# Side chain by side chain: a minibinder for a peptidase C39-like protein

The target is a peptidase C39-like domain-containing protein from Lactiplantibacillus.

Target sequence: MIRMSRWWWRILVGGLLVSGVVYPAQAAVTTYPITGIQVVQPRVYQTNSQNGVGYHLTVVRHQRAQLRVNLHLKYHQHTQWTRTEQADIYRNGHYQRFYYVHNGRQQSGWIAANQLKPASTASVQLRVPLIDQLPELPTGCEMTATTMMLQYAGVNINKEQFASHVPRSSNPNTGFVGDPASAYGIGLYIYPQGLLPTIRHYLPSAVDLSGVGLQRLKAQLAKRHPVVAWVQGLDGFASHTVTLTGYTTATIRYNNPWRGQSGQMDNQAFETMWQLNGRRALSY

Starting minibinder sequence: SKERERLLRLLEERKREMERLFEEKRKELERKGDEEGLKRLDFLEKAMYYAFSQLKKMIEEGHLKEAEEIIRMVTMDIKRMLRQI

Modelled complex:
């Protein structure tokens, strides 16, 4: 009776597991273990691979994934990708991190994280608390600007409490010269090195950024960390301290502790004023 | 040191320059009968002498790079504030 052998051949031939036909029977679709699928905070990436690929991903039973190539990164060398999900996929003997990305032009896919690099954020605006140094700290722009950064970082402190913890000195690199509550508003300064020991009590990662380039300050803002910066000429002051809160390609944005005002200026204006005050800055 | 002595002389020179500017502004305000301006000038003059005393202390304690920079900034601020009176 050859019906059983014909049925067995049909199971193999039909690409169904019960078909016995020669040809090639439908190959089993390769699947990979997948874990850690989660939605993540959106972030912008650029392609970091000349010949890499992206995939359409289908999750199947038993937490396995099918991958089908749907992107060739050679055609995406200048593409900005927004990452919205991540997962770990077991391939070649280890788990690889993959990002789900889209470009806003109806192209999307899963790309191995090592084939991407973080893109520069074109603009940033942080919601930094705006604090007026007046009336309590007439000469305390540094203390007030630092307090704005501390409050953004989640530290529960006001400008007077912060100022009371800062040591006094005849050297602005070791403490505040004078009294920030003084009505005498001339020659009373503190510089990043004088502030950092006190700041580090609240933010151990606080760092002196004096002498770096503007792009390094923008990188701090892109990490969502405000920057405290010293400038000359803003509101006519020979030395004034502000809290940088954001940027665009062409501008820098700040909170001004003098009368509690926000502002912005173009990059060149900021660099000039910053250079005139020794390129002094700090962040965390 | 000779750099300390140079900065102390620079500080005294700038103090005398500022004193001349204050005297000129005082005469202007007296001619105008501007009593509120004269009160503001007196307050600013006290702030000036306090600033120069802190700079002198800074120089005597050997903070010479800082002092030289701050002499320039103090002079700039005093001139700005005199223009506002």
């Amino acid at each position: 009776m050859i019906r059983m052998s014909r049925w067995w051949w049909r199971i193999l031939v039909g690409g169904l597991l019960v078909s016995g036909v020669v040809y090639p029977a439908q190959a089993a679709v390769t699947t990979y273990p997948i874990t850690g699928i989660q939605v993540v905070q959106p972030r912008v990436y650029q392609t970091n691979s000349q010949n890499g690929v992206g995939y359409h991903l289908t999750v199947v039973r038993h937490q396995r994934a099918q991958l089908r190539v749907n992107l060739h990164l050679k055609y995406h060398q200048h593409t900005q990708w927004t990452r919205t999900e991540q997962a770990d996929i077991y391939r070649n003997g280890h788990y690889q991190r993959f990002y789900y990305v889209h470009n806003g032009r109806q192209q999307s896919g899963w790309i191995a994280a090592n084939q991407l690099k973080p893109a520069s954020t074109a603009s940033v605006q942080l919601r930094v608390p705006l604090i007026d140094q007046l009336p309590e700290l007439p000469t305390g722009c540094e203390m007030t600007a630092t307090t704005m950064m501390l409050q953004y970082a989640g530290v529960n402190i006001n400008k007077e409490q912060f100022a009371s913890h800062v040591p006094r000195s005849s050297n602005p690199n070791t403490g505040f010269v004078g009294d920030p509550a003084s009505a005498y508003g001339i020659g009373l300064y503190i510089y990043p090195q004088g502030l950092l020991p006190t700041i580090r009590h609240y933010l151990p990662s606080a760092v002196d950024l004096s002498g770096v380039g503007l792009q390094r300050l923008k990188a701090q803002l892109a990490k969502r960390h405000p920057v405290v910066a010293w400038v000359q000429g803003l509101d006519g002051f020979a030395s004034h301290t502000v809290t940088l809160t954001g940027y665009t390609t062409a501008t820098i944005r700040y909170n001004n502790p003098w009368r509690g005002q926000s502002g912005q200026m173009d990059n060149q204006a900021f660099e000039t004023m910053w250079q005139l005050n020794g390129r002094r800055a700090l962040s965390y | 040191s000779k750099e300390r002595e140079r900065l102390l002389r620079l500080l005294e020179e700038r103090k005398r320059e500022m004193e001349r500017l204050f005297e000129e502004k005082r005469k202007e305000l007296e001619r105008k009968g501007d009593e509120e301006g004269l009160k503001r000038l007196d307050f600013l003059e006290k702030a000036m002498y306090y600033a120069f005393s802190q700079l002198k202390k800074m120089i005597e304690e050997g903070h010479l790079k800082e002092a030289e920079e701050i002499i320039r900034m103090v002079t700039m601020d005093i001139k700005r504030m005199l223009r506002q009176i």

All structures and binding effects described here are predicted by computer, not measured in a laboratory.

## Step 1: R80E

With R80E, the binder is predicted to bind worse than the starting design. R80, on the binder's third helix, donates a hydrogen bond to the backbone of target G236 and rests against both G236 and F237. Glutamate still touches G236 but loses the rest. It also reverses the charge, which may be unwelcome beside a target loop that carries the acidic D235. The starting design stays.

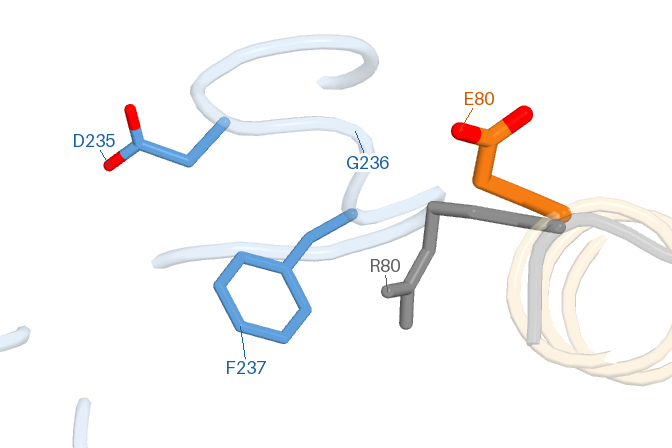
R80E beside target D235, G236 and F237, with the old side chain in gray, the new one in orange and the target's residues in blue. Only one of the repeated predictions is pictured each time, with dashes for its possible hydrogen bonds; only those that persist from model to model count as bonds in the text.

## Step 2: F43L/R80A

The pair F43L/R80A is predicted to be harmless, though it brings no gain and is not kept. On the binder's second helix, F43 lies against target A183 and Y184, whereas leucine only grazes Y184. Alanine at position 80 hardly reaches target G236, and binder M73 picks up a contact with target S239.

Since the arginine can go at little apparent cost, the trouble in step 1 may have been the added negative charge. A compensating effect from F43L cannot be ruled out, however.

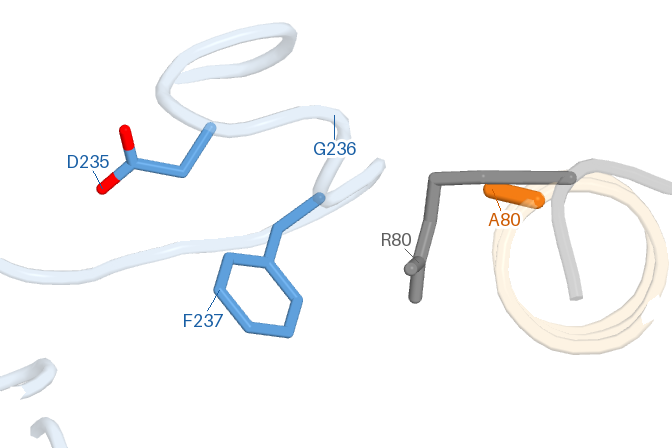
R80A, shown with target D235, G236 and F237.

## Step 3: I78P

I78P is expected to hurt badly. The binder's I78 sits in the third helix and touches target I186. With proline there, the binder cannot be placed reliably on the target, so there are no new contacts to interpret. Proline lacks the backbone NH that a helix uses for hydrogen bonding, and it probably distorts a helix that supplies much of the interface. Isoleucine stays.

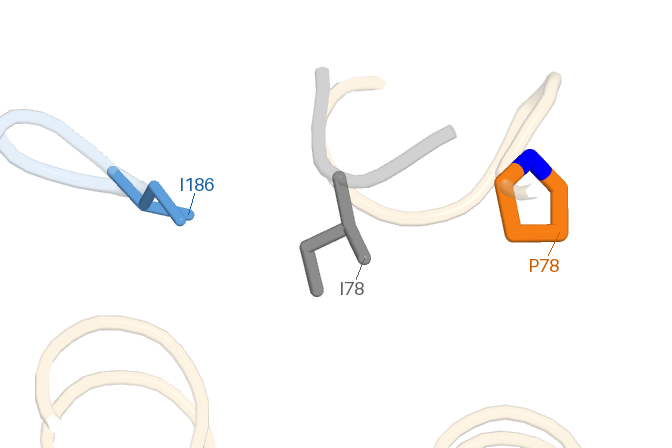
I78P near target I186, with the variant laid onto the earlier design's pose.

## Step 4: A47V/E69F

The modelled interaction gets much weaker with A47V/E69F. In the second helix, A47 touches target Y184 and I186, while valine keeps only I186. In the third, E69 forms a salt bridge with target R280, which phenylalanine replaces with uncharged contact against N277 and R280.

Binder E66 takes over the salt bridge but gives up its hydrogen bond to target N173, and binder I70 loses touch with target Y189. Crowding at position 47 or the disturbed polar network could be responsible, and both substitutions are dropped.

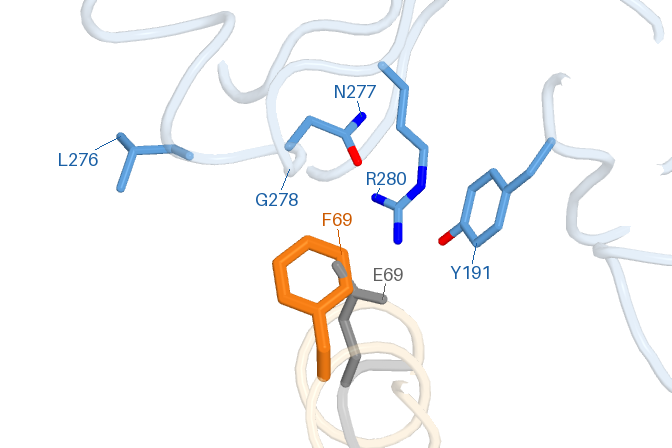
E69F among target Y191, L276, N277, G278 and R280.

## Step 5: A51S

With A51S, the design is predicted to bind better. The original alanine, in the second helix, rests on target I186. Serine only brushes I186 and L188, while binder Q54 gains a contact with target L188.

These contacts do not fully explain the gain. A small hydroxyl group may suit the exposed backbone of this target loop, or let the helix settle a little differently. The A51S variant becomes the best design so far.

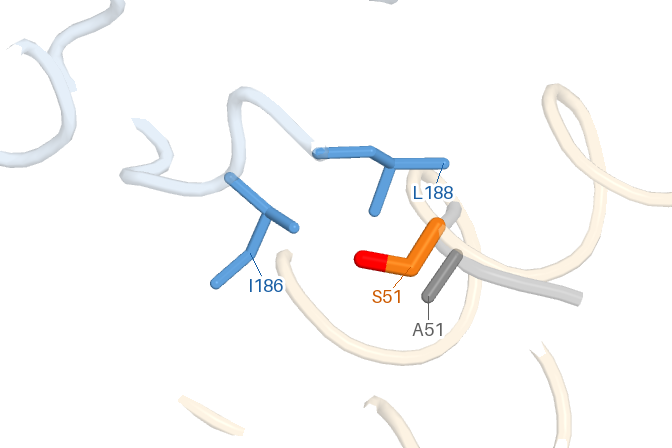
A51S next to target I186 and L188.

## Step 6: E66M/D77E

E66M/D77E is predicted to be very harmful compared with the A51S design. Both positions provide polar links from the third helix: E66 hydrogen-bonds to target N173 and touches P172, and D77 hydrogen-bonds to the backbone of target A238.

The variant has no trustworthy bound arrangement and is set aside. Methionine lacks the carboxylate of E66, and glutamate may be too long for the geometry at position 77, but the two effects cannot be separated.

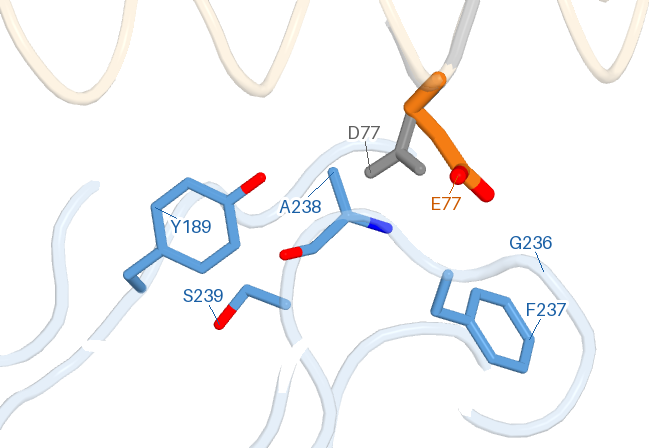
D77E with target Y189 and G236 through S239, the variant superimposed on the earlier design's pose.

## Step 7: L55G

L55G makes the modelled interaction far weaker. Neither leucine nor glycine at this second-helix position holds a lasting contact with the target. Other contacts even appear, including a hydrogen bond from binder R72 to target Q232, so the interface does not account for the result.

The likelier cause lies within the binder, since glycine favors helices poorly and removes a hydrophobic side chain that may support the fold. L55 is retained.

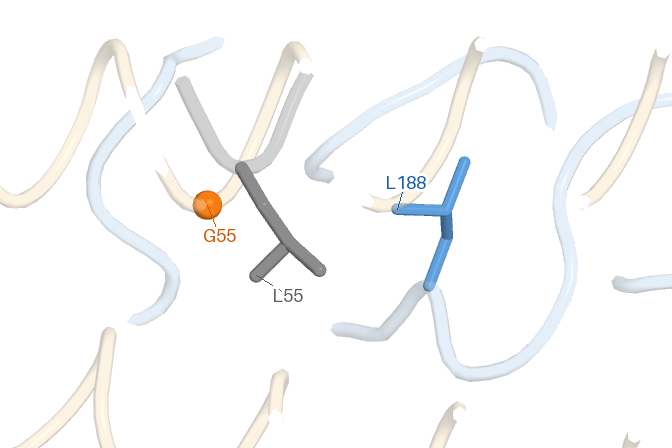
L55G, shown with target L188.

## Step 8: F43E/V74I

The combination F43E/V74I is expected to hurt. Glutamate at position 43 keeps the contact with target Y184 but loses A183. On the third helix, V74 only skims target L188 and Y189, whereas isoleucine leans on I186. Farther away, binder H63 loses its hydrogen bond to target S170.

A charge may be a poor substitute for an aromatic ring at 43, or the extra bulk at 74 may shift the binder. Neither substitution goes forward.

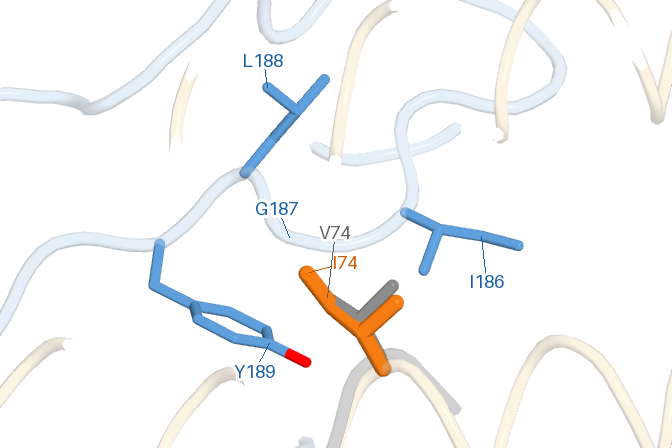
V74I facing target I186, G187, L188 and Y189.

## Step 9: E61H/E66Q

Predicted binding is worse with E61H/E66Q. At the end of the second helix, histidine preserves the hydrogen bond that E61 makes to target S170. Glutamine at position 66 stays against target P172 but no longer hydrogen-bonds to N173.

That missing bond is the most visible difference, although the pair also removes negative charge at both positions, which could matter too. The A51S design remains the best so far.

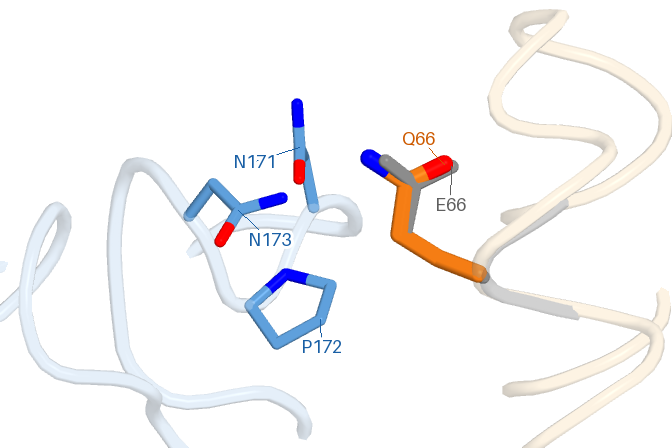
E66Q alongside target N171, P172 and N173.

## Step 10: E61D/E66Y

At the same positions, E61D/E66Y is predicted to be harmful. The shorter aspartate loses the hydrogen bond to target S170. Tyrosine keeps a hydrogen bond to target N173 and lies against N171 and P172.

Binder E69 gains contacts with target Y189 and Y191, but binder Q54, M58 and H63 lose theirs with target L188, V177 and N171, respectively. Keeping the N173 bond seems insufficient when the surrounding fit changes, and the pair is discarded.

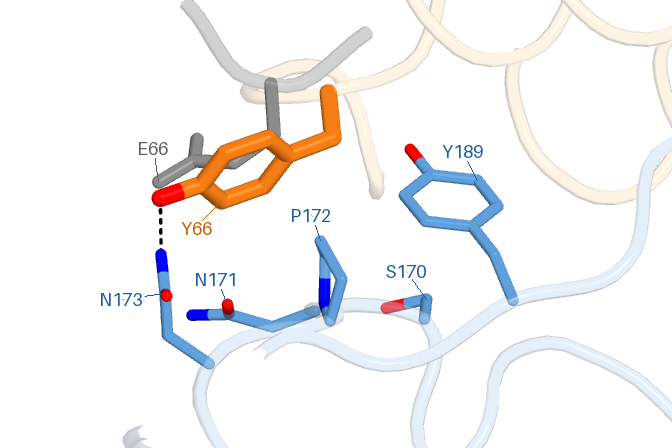
E66Y with target S170, N171, P172, N173 and Y189.

## Step 11: A47G/I70F

The modelled interaction gets stronger with A47G/I70F. On the third helix, I70 touches only target Y189. Phenylalanine reaches across P172, V177, L188, Y189 and Y191, a patch of aliphatic and aromatic side chains well suited to a flat, nonpolar ring.

Glycine at 47 keeps just a light touch on target Y184 and I186, while binder L44 and D77 gain contacts with target I186 and G187, respectively. The ring is an appealing explanation, but the smaller residue at 47 may also allow a closer approach. Both join A51S in the best design so far.

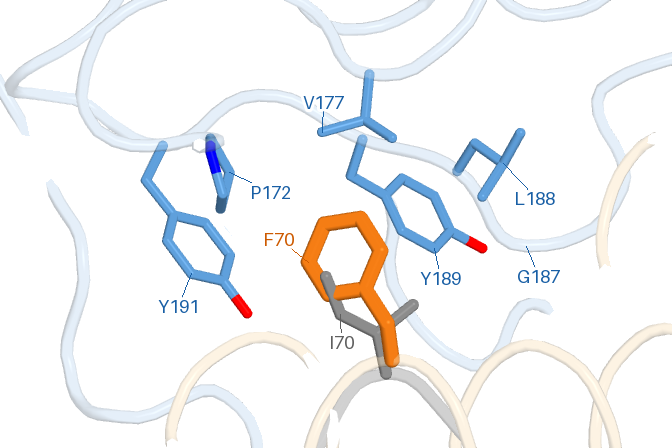
I70F amid target P172, V177, G187, L188, Y189 and Y191.

## Step 12: R72Q

R72Q leaves predicted binding essentially unchanged. In the best design so far, R72 on the third helix hydrogen-bonds to target Q232, while glutamine makes no persistent contact. That bond appears to contribute little, as often happens when water can satisfy the same polar groups. With nothing gained, R72 stays.

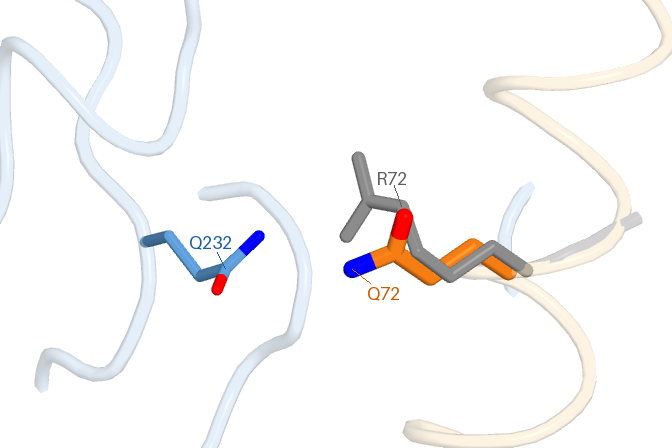
R72Q near target Q232.

## Step 13: M58Y/E69Y

With M58Y/E69Y, the binder is predicted to bind much worse. M58, on the second helix, fits against target S170 and P172. E69 hydrogen-bonds to target Y191 and forms the salt bridge with R280.

No dependable complex emerges for the variant, so any explanation is tentative. A rigid tyrosine may not fit where flexible methionine does, and, as in step 4, an aromatic residue at 69 removes a charged partner for target R280. Neither substitution is kept.

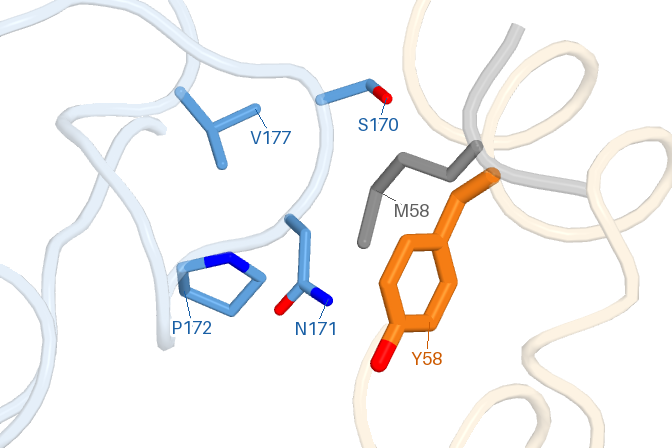
M58Y beside target S170, N171, P172 and V177.

## Step 14: H63Q/F70L

H63Q/F70L is expected to hurt a great deal. H63, in the loop between the binder's second and third helices, hydrogen-bonds to target S170 and touches N171. Glutamine retains only the N171 contact. Leucine at 70 reaches just Y189 of the broad target patch that phenylalanine covers.

Binder Y50 also parts from target G185 and L188, and binder S51 loses a hydrogen bond it now makes to the backbone of target I186. Such scattered losses suggest that the binder's seating has loosened. H63 and F70 remain.

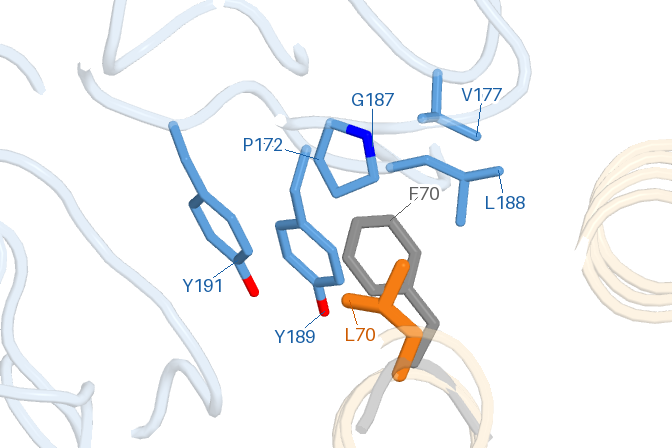
F70L with target P172, V177, G187, L188, Y189 and Y191.

## Step 15: Y50F/F70S

Y50F/F70S weakens the modelled interaction. On the second helix, Y50 touches target G178, Y184, G185 and L188, and without its hydroxyl it keeps only G185 and L188. Serine at 70 hydrogen-bonds to target Y189 but leaves the rest of the patch, while binder D77 loses its own hydrogen bond to Y189.

The new polar contact probably cannot repay the lost nonpolar surface, though Y50F may share the blame. The design from step 11 stands.

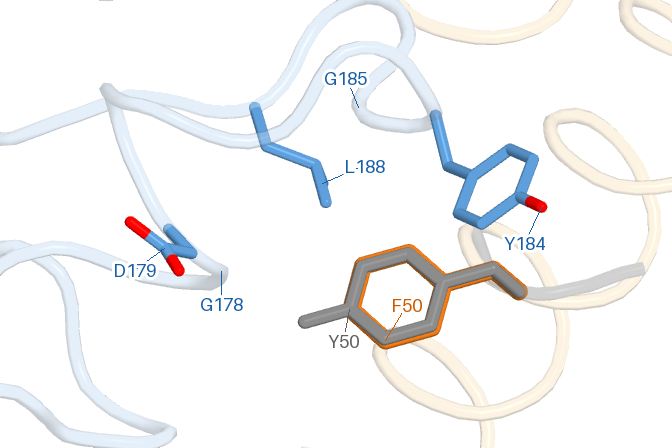
Y50F among target G178, D179, Y184, G185 and L188.

## Step 16: M73W/V74N

M73W/V74N, at neighboring positions on the third helix, is predicted to be helpful. M73 touches target Y189 and A238, and tryptophan keeps both while extending to Y191, S239 and N277. V74 touches target G187, whereas asparagine lies against L188 and makes a backbone hydrogen bond with Y189.

Binder Q54, L55 and E66 gain contacts with target G178, L188 and Y191, respectively, while binder Y50 leaves target Y184, G185 and L188. Broader aromatic coverage and the added hydrogen bond plausibly outweigh those losses, although neither substitution is tested alone. Both enter the best design so far.

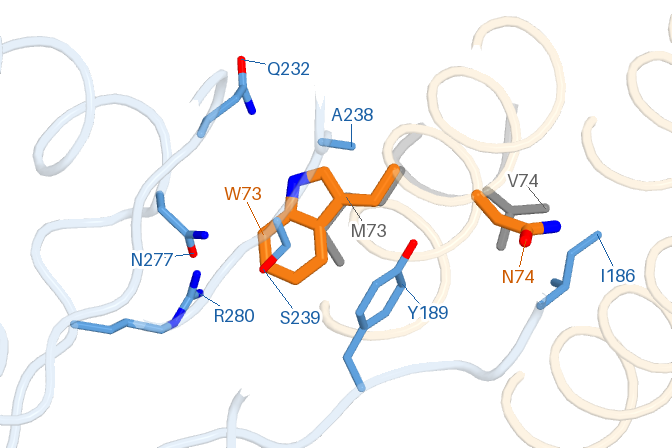
M73W/V74N with target I186, Y189, Q232, A238, S239, N277 and R280.

## Step 17: F70Q

With F70Q, the design is predicted to bind far worse. Phenylalanine spans target P172, V177, Y189 and Y191. Glutamine stays against Y189 and hydrogen-bonds to Y191, but loses P172 and V177.

This substitution isolates position 70, and it agrees with the paired changes involving isoleucine, leucine and serine. The site appears to favor a broad aromatic ring over smaller or polar side chains, even those offering a hydrogen bond. F70 is kept.

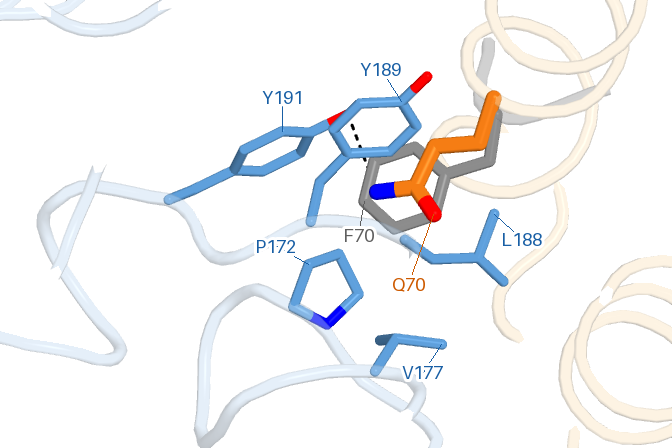
F70Q facing target P172, V177, L188, Y189 and Y191.

## The final design

The best design overall comes from step 16 and carries A47G/A51S/I70F/M73W/V74N. It is predicted to bind far better than the start, with a confidently modelled interface.

Final sequence: SKERERLLRLLEERKREMERLFEEKRKELERKGDEEGLKRLDFLEKGMYYSFSQLKKMIEEGHLKEAEEFIRWNTMDIKRMLRQI

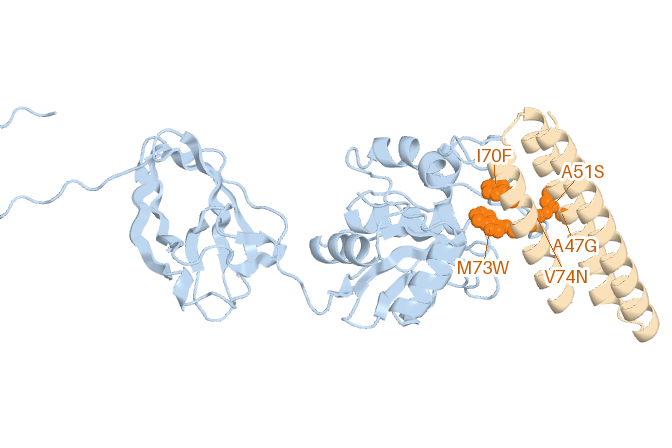
The whole final complex, with the target in pale blue, the binder in pale orange and the side chains that differ from the start as orange spheres.

## What this target wants from a binder

The site is made mostly of loops, and the predictions favor covering the area around target Y189 and Y191 with large aromatic side chains. The evidence is clearest for binder F70, while W73 and N74 are supported as a pair. On the second helix, they favor small residues facing target I186: serine at 51 and, less certainly, glycine at 47.

Around this center, the favored designs keep their polar links: binder E61 and H63 to target S170, E66 to target N173, E69 to target R280, and D77 to the backbone of target A238. Every variant that alters them is predicted to bind worse, though each carries two substitutions. Binder R72 appears more forgiving, as do positions 43 and 80 when changed together to leucine and alanine.

The predictions argue against a negative charge at binder position 80, against giving up the ring at 70 and, more tentatively, against aromatics at 69. They also strongly disfavor proline at 78 and glycine at 55, which suggests that the helices holding the contacts in place need as much care as the contacts themselves.